# Side-chain changes in a minibinder for a DUF3108 domain

The site on this DUF3108 domain-containing protein, from the Bacteroidota/Chlorobiota group, poses a problem of shape. Its strands, loops and short helix present mostly aliphatic and aromatic side chains, with a few polar groups among them. A binder must cover this uneven, oily surface without crowding it or cutting charges off from water. Every structure and binding outcome here is computed rather than measured.

Target sequence: MRTRRPFLRLLATALLTPFLIAGVGAGDDSSAMRYVPNDAFGFGEYLEYNVGYKFISAGKASFTVGKEPVTVNGRKCYDIRFDVASLKSLEFLYKVRDRYRTIVDIDGVFPWKFEQHIREGGFSKDFTASFDQVTHSAVTTEGTFPIPPFVHDIVSAFYYIRTFDLKKYKAGDVIYLQNFFDRETHDLQVKVLGRQKVTVEAGAFNCVVIEPIIKSGGLFKSEGRILIWLSDDDRKIPVKVSTKILIGSIDAELTSYKGLRGPLTGRTGDE

Starting binder, 76 residues in three helices: DDEERKEELRELLKELLRALREARRAARRASSGSSDYYYYDYIIRSLEFLAAIVAAALRELGDDPELIEEVKEALR

Predicted complex (target, then binder):
């Protein structure tokens, strides 16, 4: 029987592909609800990005944490959205409107629900998943699939990685995650590459650089290499994301932020 | 300057359109539902978006209308 995927969408994929392994490899209790300390993000956080190619601005992206909790299965959750929109100037040729939503347990930092609504040129996709993190199944628009405990979606893991104490990590260290996409769970390694100062429109930041590595997907390894610059502080906001593609790279660079849970001490003075 | 930048973007666009044609040719050879098929679908869609980005930038700089029409046709 042939493998049906590794299929990913351009803009959202470039920014979000391929995070995720949750919890189990860390020795967490797989039979009960877990607790994960989170000092990184909270209600009302908003991050905005310019998306570009070879110094050409192509669109905007944003991460939004809702201002109020939502309740799922009696538990309070973050309502998190990721949105990508092409600039109007290119829409006579190609229009992008991608929306993602994940409902993330506040105490355990794992998703209960995930939505994906993709509009890219003539392409359209709608996908939803309900993650039963107690019985370990994902009920989706494409069927019901087994999942490991506390599995992540592509957005929730982006937030989950921010709960790690990255001060303890140095070049060569690896974080192991499990991610549900394309009807199955994938193993993901997130390498810490080191630390680097990066300047973007929103300012200059000392950053921890990470590289998620996808274990599935045939030829994808040589293309789609993703680097992420997280602010080197307790917020760990994504300052820059770069995705290598066949010709060049697509980059998302932070333009503005508001509603942070605390100080952004990784931000430095402008040069 | 604008003319040097236009020339660079024009050459980039031609490279992207060439790559798009090659990817479509390869996709037609792939078995439906195979991993190769899905890989080429991803590559094709990526190249379509990149071509649109570069074409839009060229239009803003006083474009090459024949090349822009080639892109419109390629993206239909």
């Amino acid at each position: 029987m042939r493998t049906r995927r590794p299929f990913l969408r351009l803009l959202a994929t470039a920014l979000l592909t391929p995070f995720l392994i949750a919890g189990v490899g860390a020795g967490d209790d797989s039979s009960a609800m877990r607790y994960v300390p989170n000092d990184a993000f909270g209600f009302g956080e908003y991050l905005e990005y310019n998306v570009g190619y070879k110094f050409i601005s192509a669109g905007k992206a944003s991460f939004t944490v809702g201002k109020e909790p939502v309740t799922v299965n009696g538990r309070k959750c973050y309502d998190i959205r990721f949105d990508v929109a092409s600039l109007k100037s290119l829409e006579f040729l190609y229009k992008v409107r991608d929306r993602y939503r994940t409902i993330v347990d506040i105490d355990g930092v794992f998703p209960w629900k995930f939505e994906q609504h993709i509009r890219e040129g003539g392409f359209s996709k709608d996908f939803t998943a309900s993650f039963d993190q107690v019985t370990h199944s994902a009920v989706t628009t494409e069927g019901t699939f087994p999942i490991p405990p506390f599995v992540h979606d592509i957005v929730s893991a982006f937030y989950y990685i921010r709960t790690f104490d990255l001060k303890k990590y140095k070049a060569g260290d690896v974080i192991y995650l499990q991610n549900f996409f394309d009807r199955e769970t994938h193993d993901l390694q997130v390498k810490v590459l080191g630390r680097q100062k990066v300047t973007v429109e929103a300012g200059a930041f000392n950053c921890v650089v990470i590289e998620p590595i996808i274990k599935s997907g045939g030829l994808f390894k040589s293309e789609g290499r993703i680097l992420i610059w997280l602010s080197d502080d307790d917020r760990k906001i994504p300052v820059k994301v770069s995705t290598k593609i066949l010709i060049g790279s697509i980059d998302a660079e932070l333009t503005s932020y508001k509603g942070l849970r605390g100080p952004l001490t990784g931000r430095t003075g402008d040069e | 300057d604008d003319e040097e930048r236009k020339e660079e973007l024009r050459e980039l666009l031609k490279e992207l359109l060439r790559a798009l044609r090659e990817a479509r040719r390869a996709a037609r050879r792939a078995s439906s539902g195979s991993s190769d098929y899905y890989y080429y679908d991803y590559i094709i869609r990526s190249l379509e978006f990149l071509a649109a980005i570069v074409a839009a930038a060229l239009r803003e700089l006083g474009d090459d209308p024949e090349l822009i029409e080639e892109v419109k046709e390629a993206l239909r």

All mutations are in the binder. Each mutant is made from, and compared with, the running best, which is initially the starting design.

## 1. R45I and A52Y

R45I with A52Y is expected to weaken the complex greatly, and the pair is dropped. In the starting binder's second helix, R45 grazes target F7 and Y94, while A52 rests against target L93 and Y94. A tyrosine ring may not fit where a methyl group sat, and isoleucine removes a charge. The mutant cannot be placed reliably on the target, so both explanations are tentative.

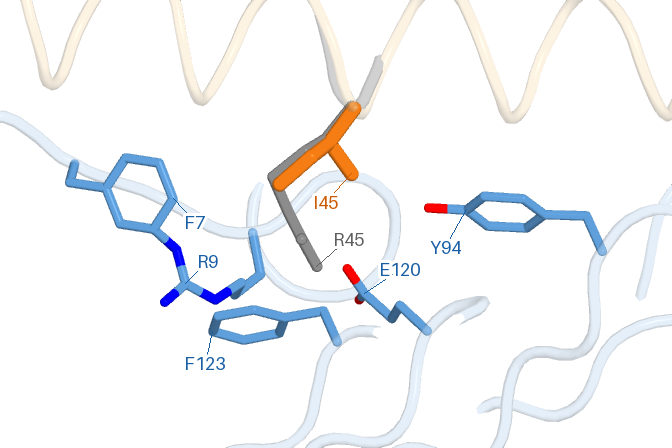
R45I near target F7, R9, Y94, E120 and F123, with the mutant overlaid on the earlier pose; in close-ups, old side chains are gray, new ones orange and target residues blue. These views use one predicted model apiece and draw its polar contacts as dashes; the description keeps to bonds found in a majority of the models.

## 2. D41G and E48S

Adding D41G and E48S makes predicted binding tighter, and this mutant becomes the running best. Both remove acids from helix 2. Position 41 makes no lasting contact in either form, while serine, like glutamate, lies against target Y94. The binder repositions: its R45 gains a backbone hydrogen bond with target Y94, its F49 reaches target S86, and its L12 meets target Y53. A small, uncharged residue may let the helix settle beside the ring, though the glycine could also contribute.

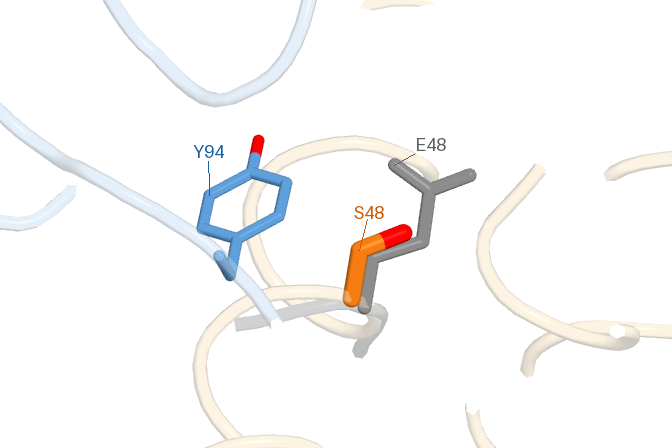
E48S beside target Y94.

## 3. S48I and R59F

After S48I and R59F, the binder is predicted to bind far more loosely, so neither is kept. These helix 2 positions retain their partners, target Y94 and F92 respectively. However, binder R45 loses its hydrogen bond with target Y94 and its salt bridge with target E120, and binder L12 leaves target Y53. Branched isoleucine may prop the helix away from the surface, but an effect of R59F cannot be excluded.

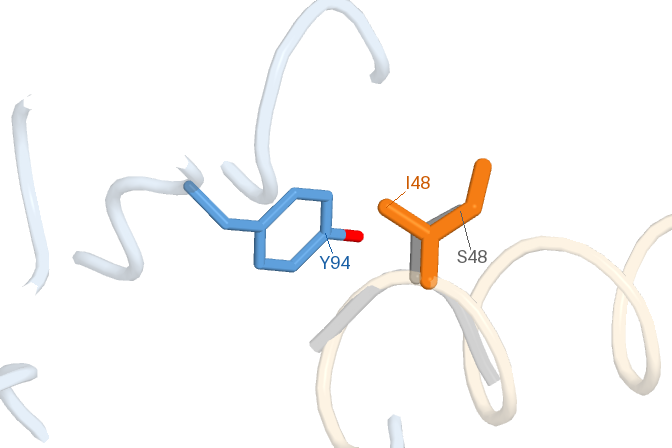
S48I beside target Y94.

## 4. D2R and I53A

D2R with I53A is expected to strengthen the complex, and both pass into the new running best. Position 2, at the start of helix 1, stays clear of the target. In helix 2, I53 spans target Y53, I56 and A58, whereas alanine keeps only A58.

The binder shifts, and helix 1 engages further: its L9 meets target F55 and I56, and its L16 meets target Y53. Binder E15, L50 and V54 give up contacts with target I247, I245 and Y53, respectively. Removing bulk plausibly allows a better overall fit, although the charge reversal is not tested separately.

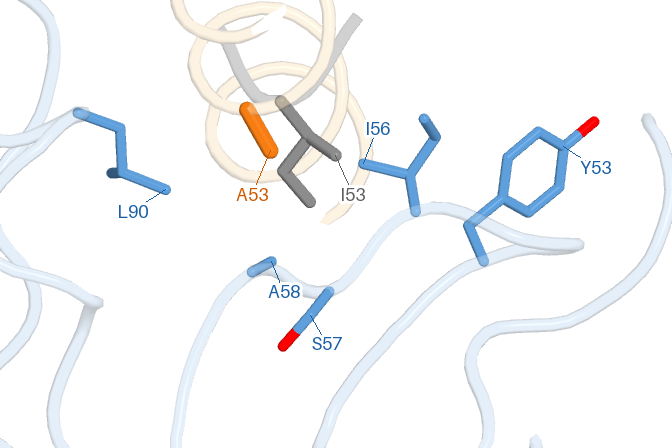
I53A among target Y53, I56, S57, A58 and L90.

## 5. L47T and L50E

Adding L47T and L50E makes little difference to computed binding, and the running best stands. In helix 2, threonine loses the faint contact of L47 with target I245 and L246. Glutamate at 50 stays against target Y53 but trades I250 for I245. Binder L9 leaves target F55 and I56, while binder V54 and A57 pick up target Y53 and I56. These exchanges may offset one another, and glutamate's methylenes may partly stand in for leucine.

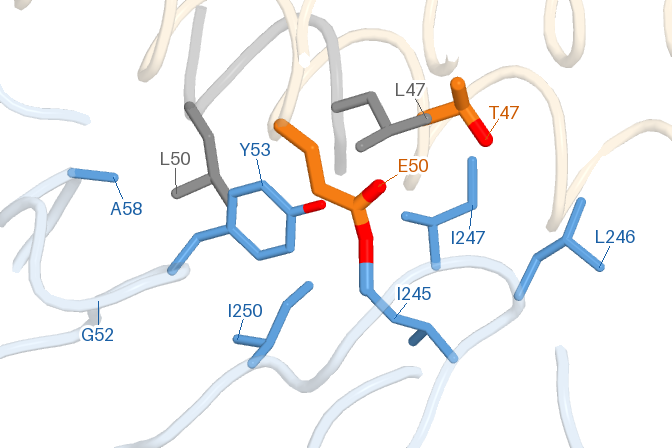
L50E and L47T near target Y53, I245, L246, I247 and I250.

## 6. Y39T and A52K

After Y39T and A52K, the binder is predicted to bind much more loosely, and the mutant is discarded. Position 39, early in helix 2, moves from skimming target R225 to skimming I214, E223 and G224. Alanine at 52 nestles against target L90 and L93, while lysine lies against L93 and Y94. The binder moves, and its Y38 and Y42 find new hydrogen bonds, but its R45 loses target Y94, E120 and F123. As with tyrosine, the space at 52 may be too tight, and lysine also brings charge to a nonpolar patch.

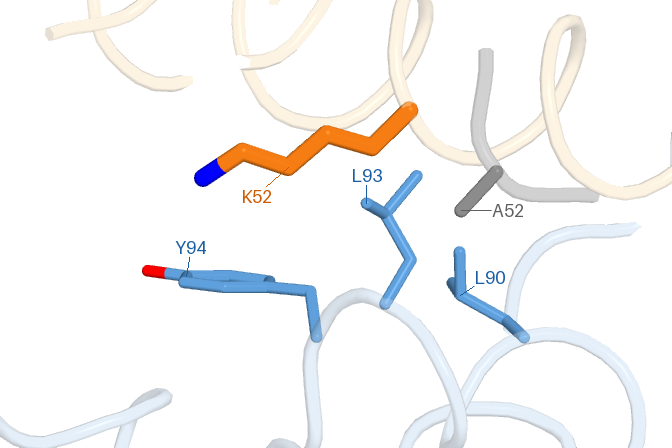
A52K beside target L90, L93 and Y94.

## 7. L16F and I68V

L16F with I68V is expected to leave the complex about as stable, so the running best is retained. Phenylalanine in helix 1 covers target Y53 and I247 as leucine does, and valine in helix 3 preserves the contact with target F92. Binder R5 gains target F55 as binder L12 loses target K54. Both mutations conserve nonpolar character, which may be all these positions need.

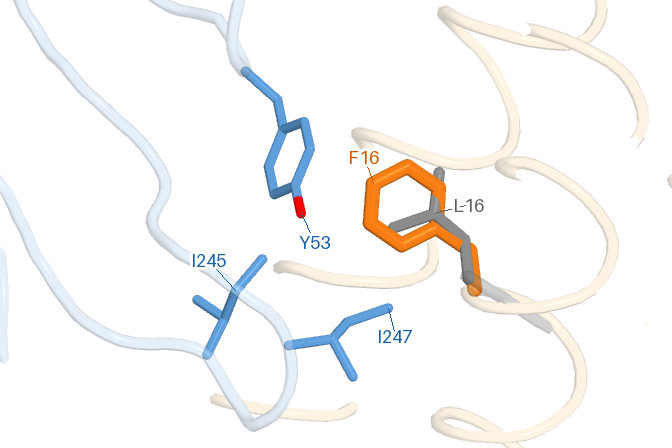
L16F near target Y53, I245 and I247.

## 8. L16V and F49W

Adding L16V and F49W leaves modelled binding much the same, and neither is carried forward. Valine in helix 1 keeps target I247 but falls short of Y53. In helix 2, F49 occupies a pocket of target A58, S86, L90, Y94 and V96. Tryptophan keeps these, reaches target V51 and V84, and forms a hydrogen bond with the A58 backbone. Meanwhile, binder L12 and L50 lose target K54 and I250. The pocket appears to accept a larger ring, though any benefit may be masked by the losses.

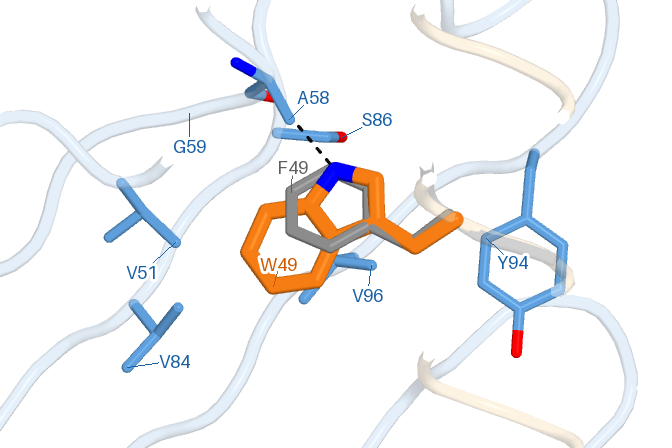
F49W among target V51, A58, G59, V84, S86, Y94 and V96.

## 9. A23M and S48W

After A23M and S48W, the binder is predicted to bind far more loosely, and both are dropped. Position 23, in helix 1, only brushes target L246 in either form. Tryptophan at 48 still meets target Y94, while binder I43 loses target L246. So small a change in contacts does not explain the outcome, but this is another predicted loss with a bulky residue at 48.

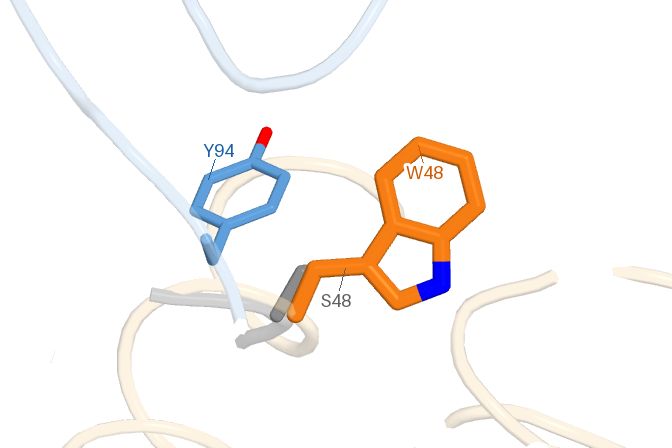
S48W beside target Y94.

## 10. L16I and I43L

L16I with I43L is expected to leave the complex essentially unchanged, and the running best stays. Position 16 keeps target Y53 and I247, position 43 in helix 2 keeps target I245 and L246, and binder E15 regains target I247. These isomer swaps preserve volume and hydrophobicity, and the target's loops seem indifferent to where the chain branches.

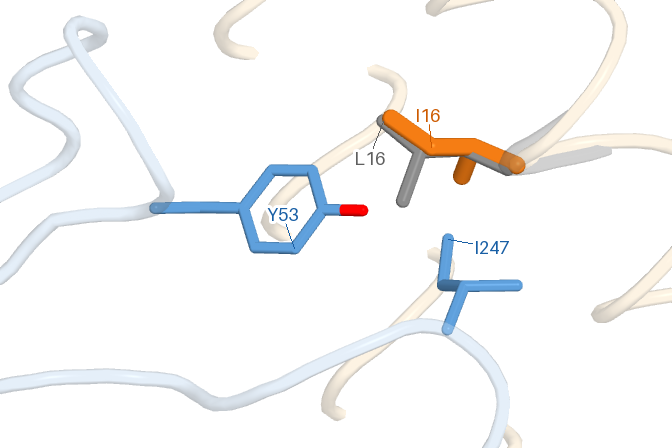
L16I beside target Y53 and I247.

## 11. L9E and E15D

Adding L9E and E15D makes no appreciable difference to predicted binding, so neither helix 1 mutation is kept. Glutamate at 9 lies along target F55 and I56 as leucine does, and position 15 remains at the fringe of target I247. Binder L12 exchanges target Y53 for F55, while binder R5 and F49 gain target F55 and I250. Position 9 may be exposed enough for a carboxylate to stay in water.

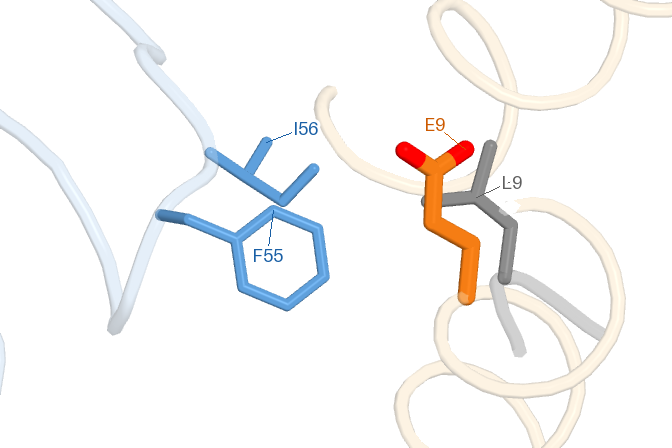
L9E beside target F55 and I56.

## 12. S35N and R45V

After S35N and R45V, the binder is predicted to bind much more loosely, and the mutant is set aside. Position 35, early in helix 2, only exchanges a glancing contact with target S216 for one with G218. R45 has a backbone hydrogen bond with target Y94, lies against F123 and forms a salt bridge with E120. Valine touches target R9 and E120 but keeps none of those other interactions. Binder Y42 gains a hydrogen bond with target T243, while binder L12 and L16 lose target K54 and Y53. Together with R45I, this suggests that a branched hydrocarbon cannot replace arginine's reach and charge.

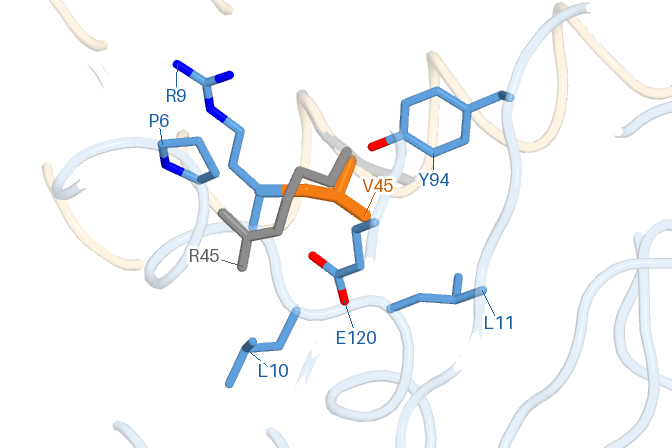
R45V near target P6, R9, L10, L11, Y94 and E120, with the old binder overlaid on the new pose.

## 13. D36L and L47P

D36L with L47P is expected to weaken the complex severely, and both are dropped. Leucine brings position 36, previously out of contact, just within reach of target D182. Proline loses the light contact of L47 with target I245 and L246, and the binder docks differently. Threonine loses that contact too without a predicted penalty, so backbone distortion is the likelier cause: proline lacks the amide hydrogen needed in the middle of helix 2.

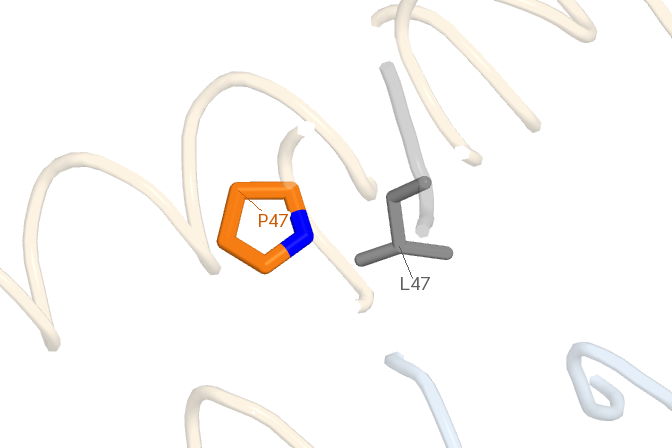
L47P, with the old binder overlaid on the new pose and no target residue close enough to draw.

## 14. D36W and S46F

Adding D36W and S46F makes computed binding weaker, so the running best stands. Tryptophan gives position 36 a contact with target R4. In the same helix, S46 only grazes target I245, while phenylalanine presses against I250. The binder shifts, its I43 trading target L246 for F220 and its A19 losing target I247. The new bulk may displace existing packing more than it adds to it.

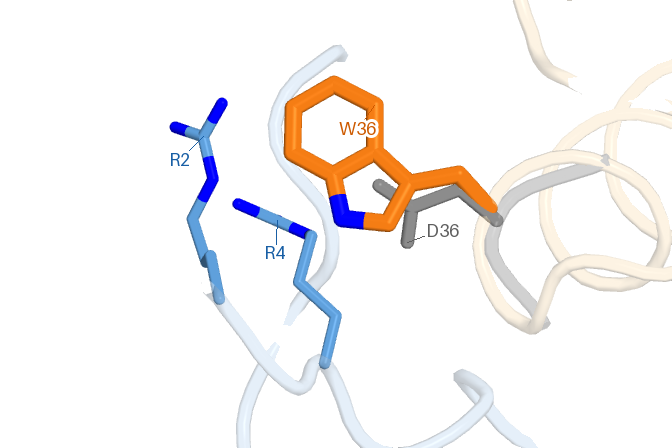
D36W near target R2 and R4, with the old binder overlaid on the new pose.

## 15. L16V and S46F

After L16V and S46F, the binder is predicted to bind more loosely, and neither is kept. Valine again holds target I247 but loses Y53, and phenylalanine meets target I245 and I250. Binder L12 and L50 lose target K54 and I250, but they also do so in mutant 8, which carries L16V without a predicted penalty. Suspicion therefore falls on S46F, shared with mutant 14, which may crowd this patch.

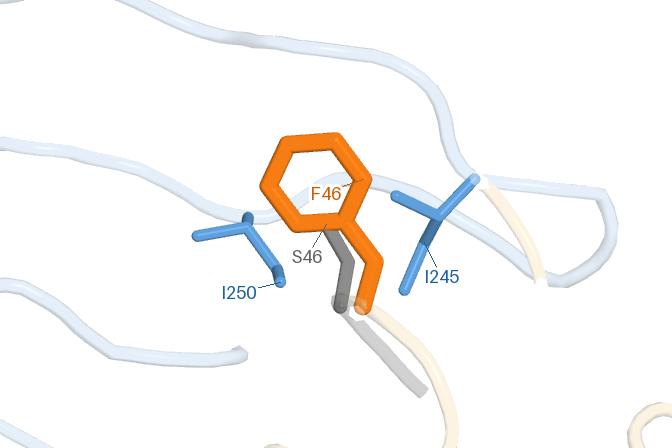
S46F beside target I245 and I250.

## The resulting design

The overall best is mutant 4, carrying D2R, D41G, E48S and I53A. Its interface is modelled with confidence, and it is predicted to bind far better than the starting design.

Final sequence: DREERKEELRELLKELLRALREARRAARRASSGSSDYYYYGYIIRSLSFLAAAVAAALRELGDDPELIEEVKEALR

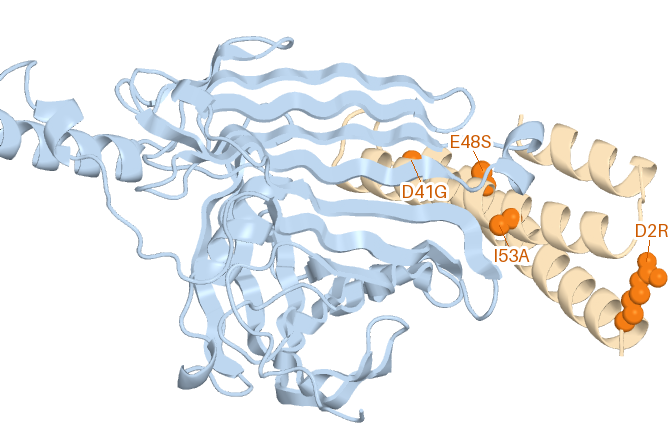
The final complex, with the target pale blue, the binder pale orange and side chains that differ from the start as orange spheres.

## What this target wants

The predictions favor an interface centered on helix 2. An aromatic residue at 49 fills the pocket around target A58, L90 and V96, and arginine at 45 pairs with target E120 beside Y94 and F123. Around these, they favor small side chains: serine at 46 and 48, and alanine at 52 and 53. Because all mutations come in pairs, these individual preferences remain inferences.

The flanks appear more permissive. Binder L9, L12, L16 and I43 cover the target loops around F55 and I247, while I68, V71, K72 and L75 cover target F92 and L93. Conservative nonpolar swaps at 16, 43 and 68 are predicted to be tolerated, as is glutamate at 9 or 50. The predictions disfavor bulk at 46, 48 and 52, branched hydrocarbons at 45, and proline within helix 2.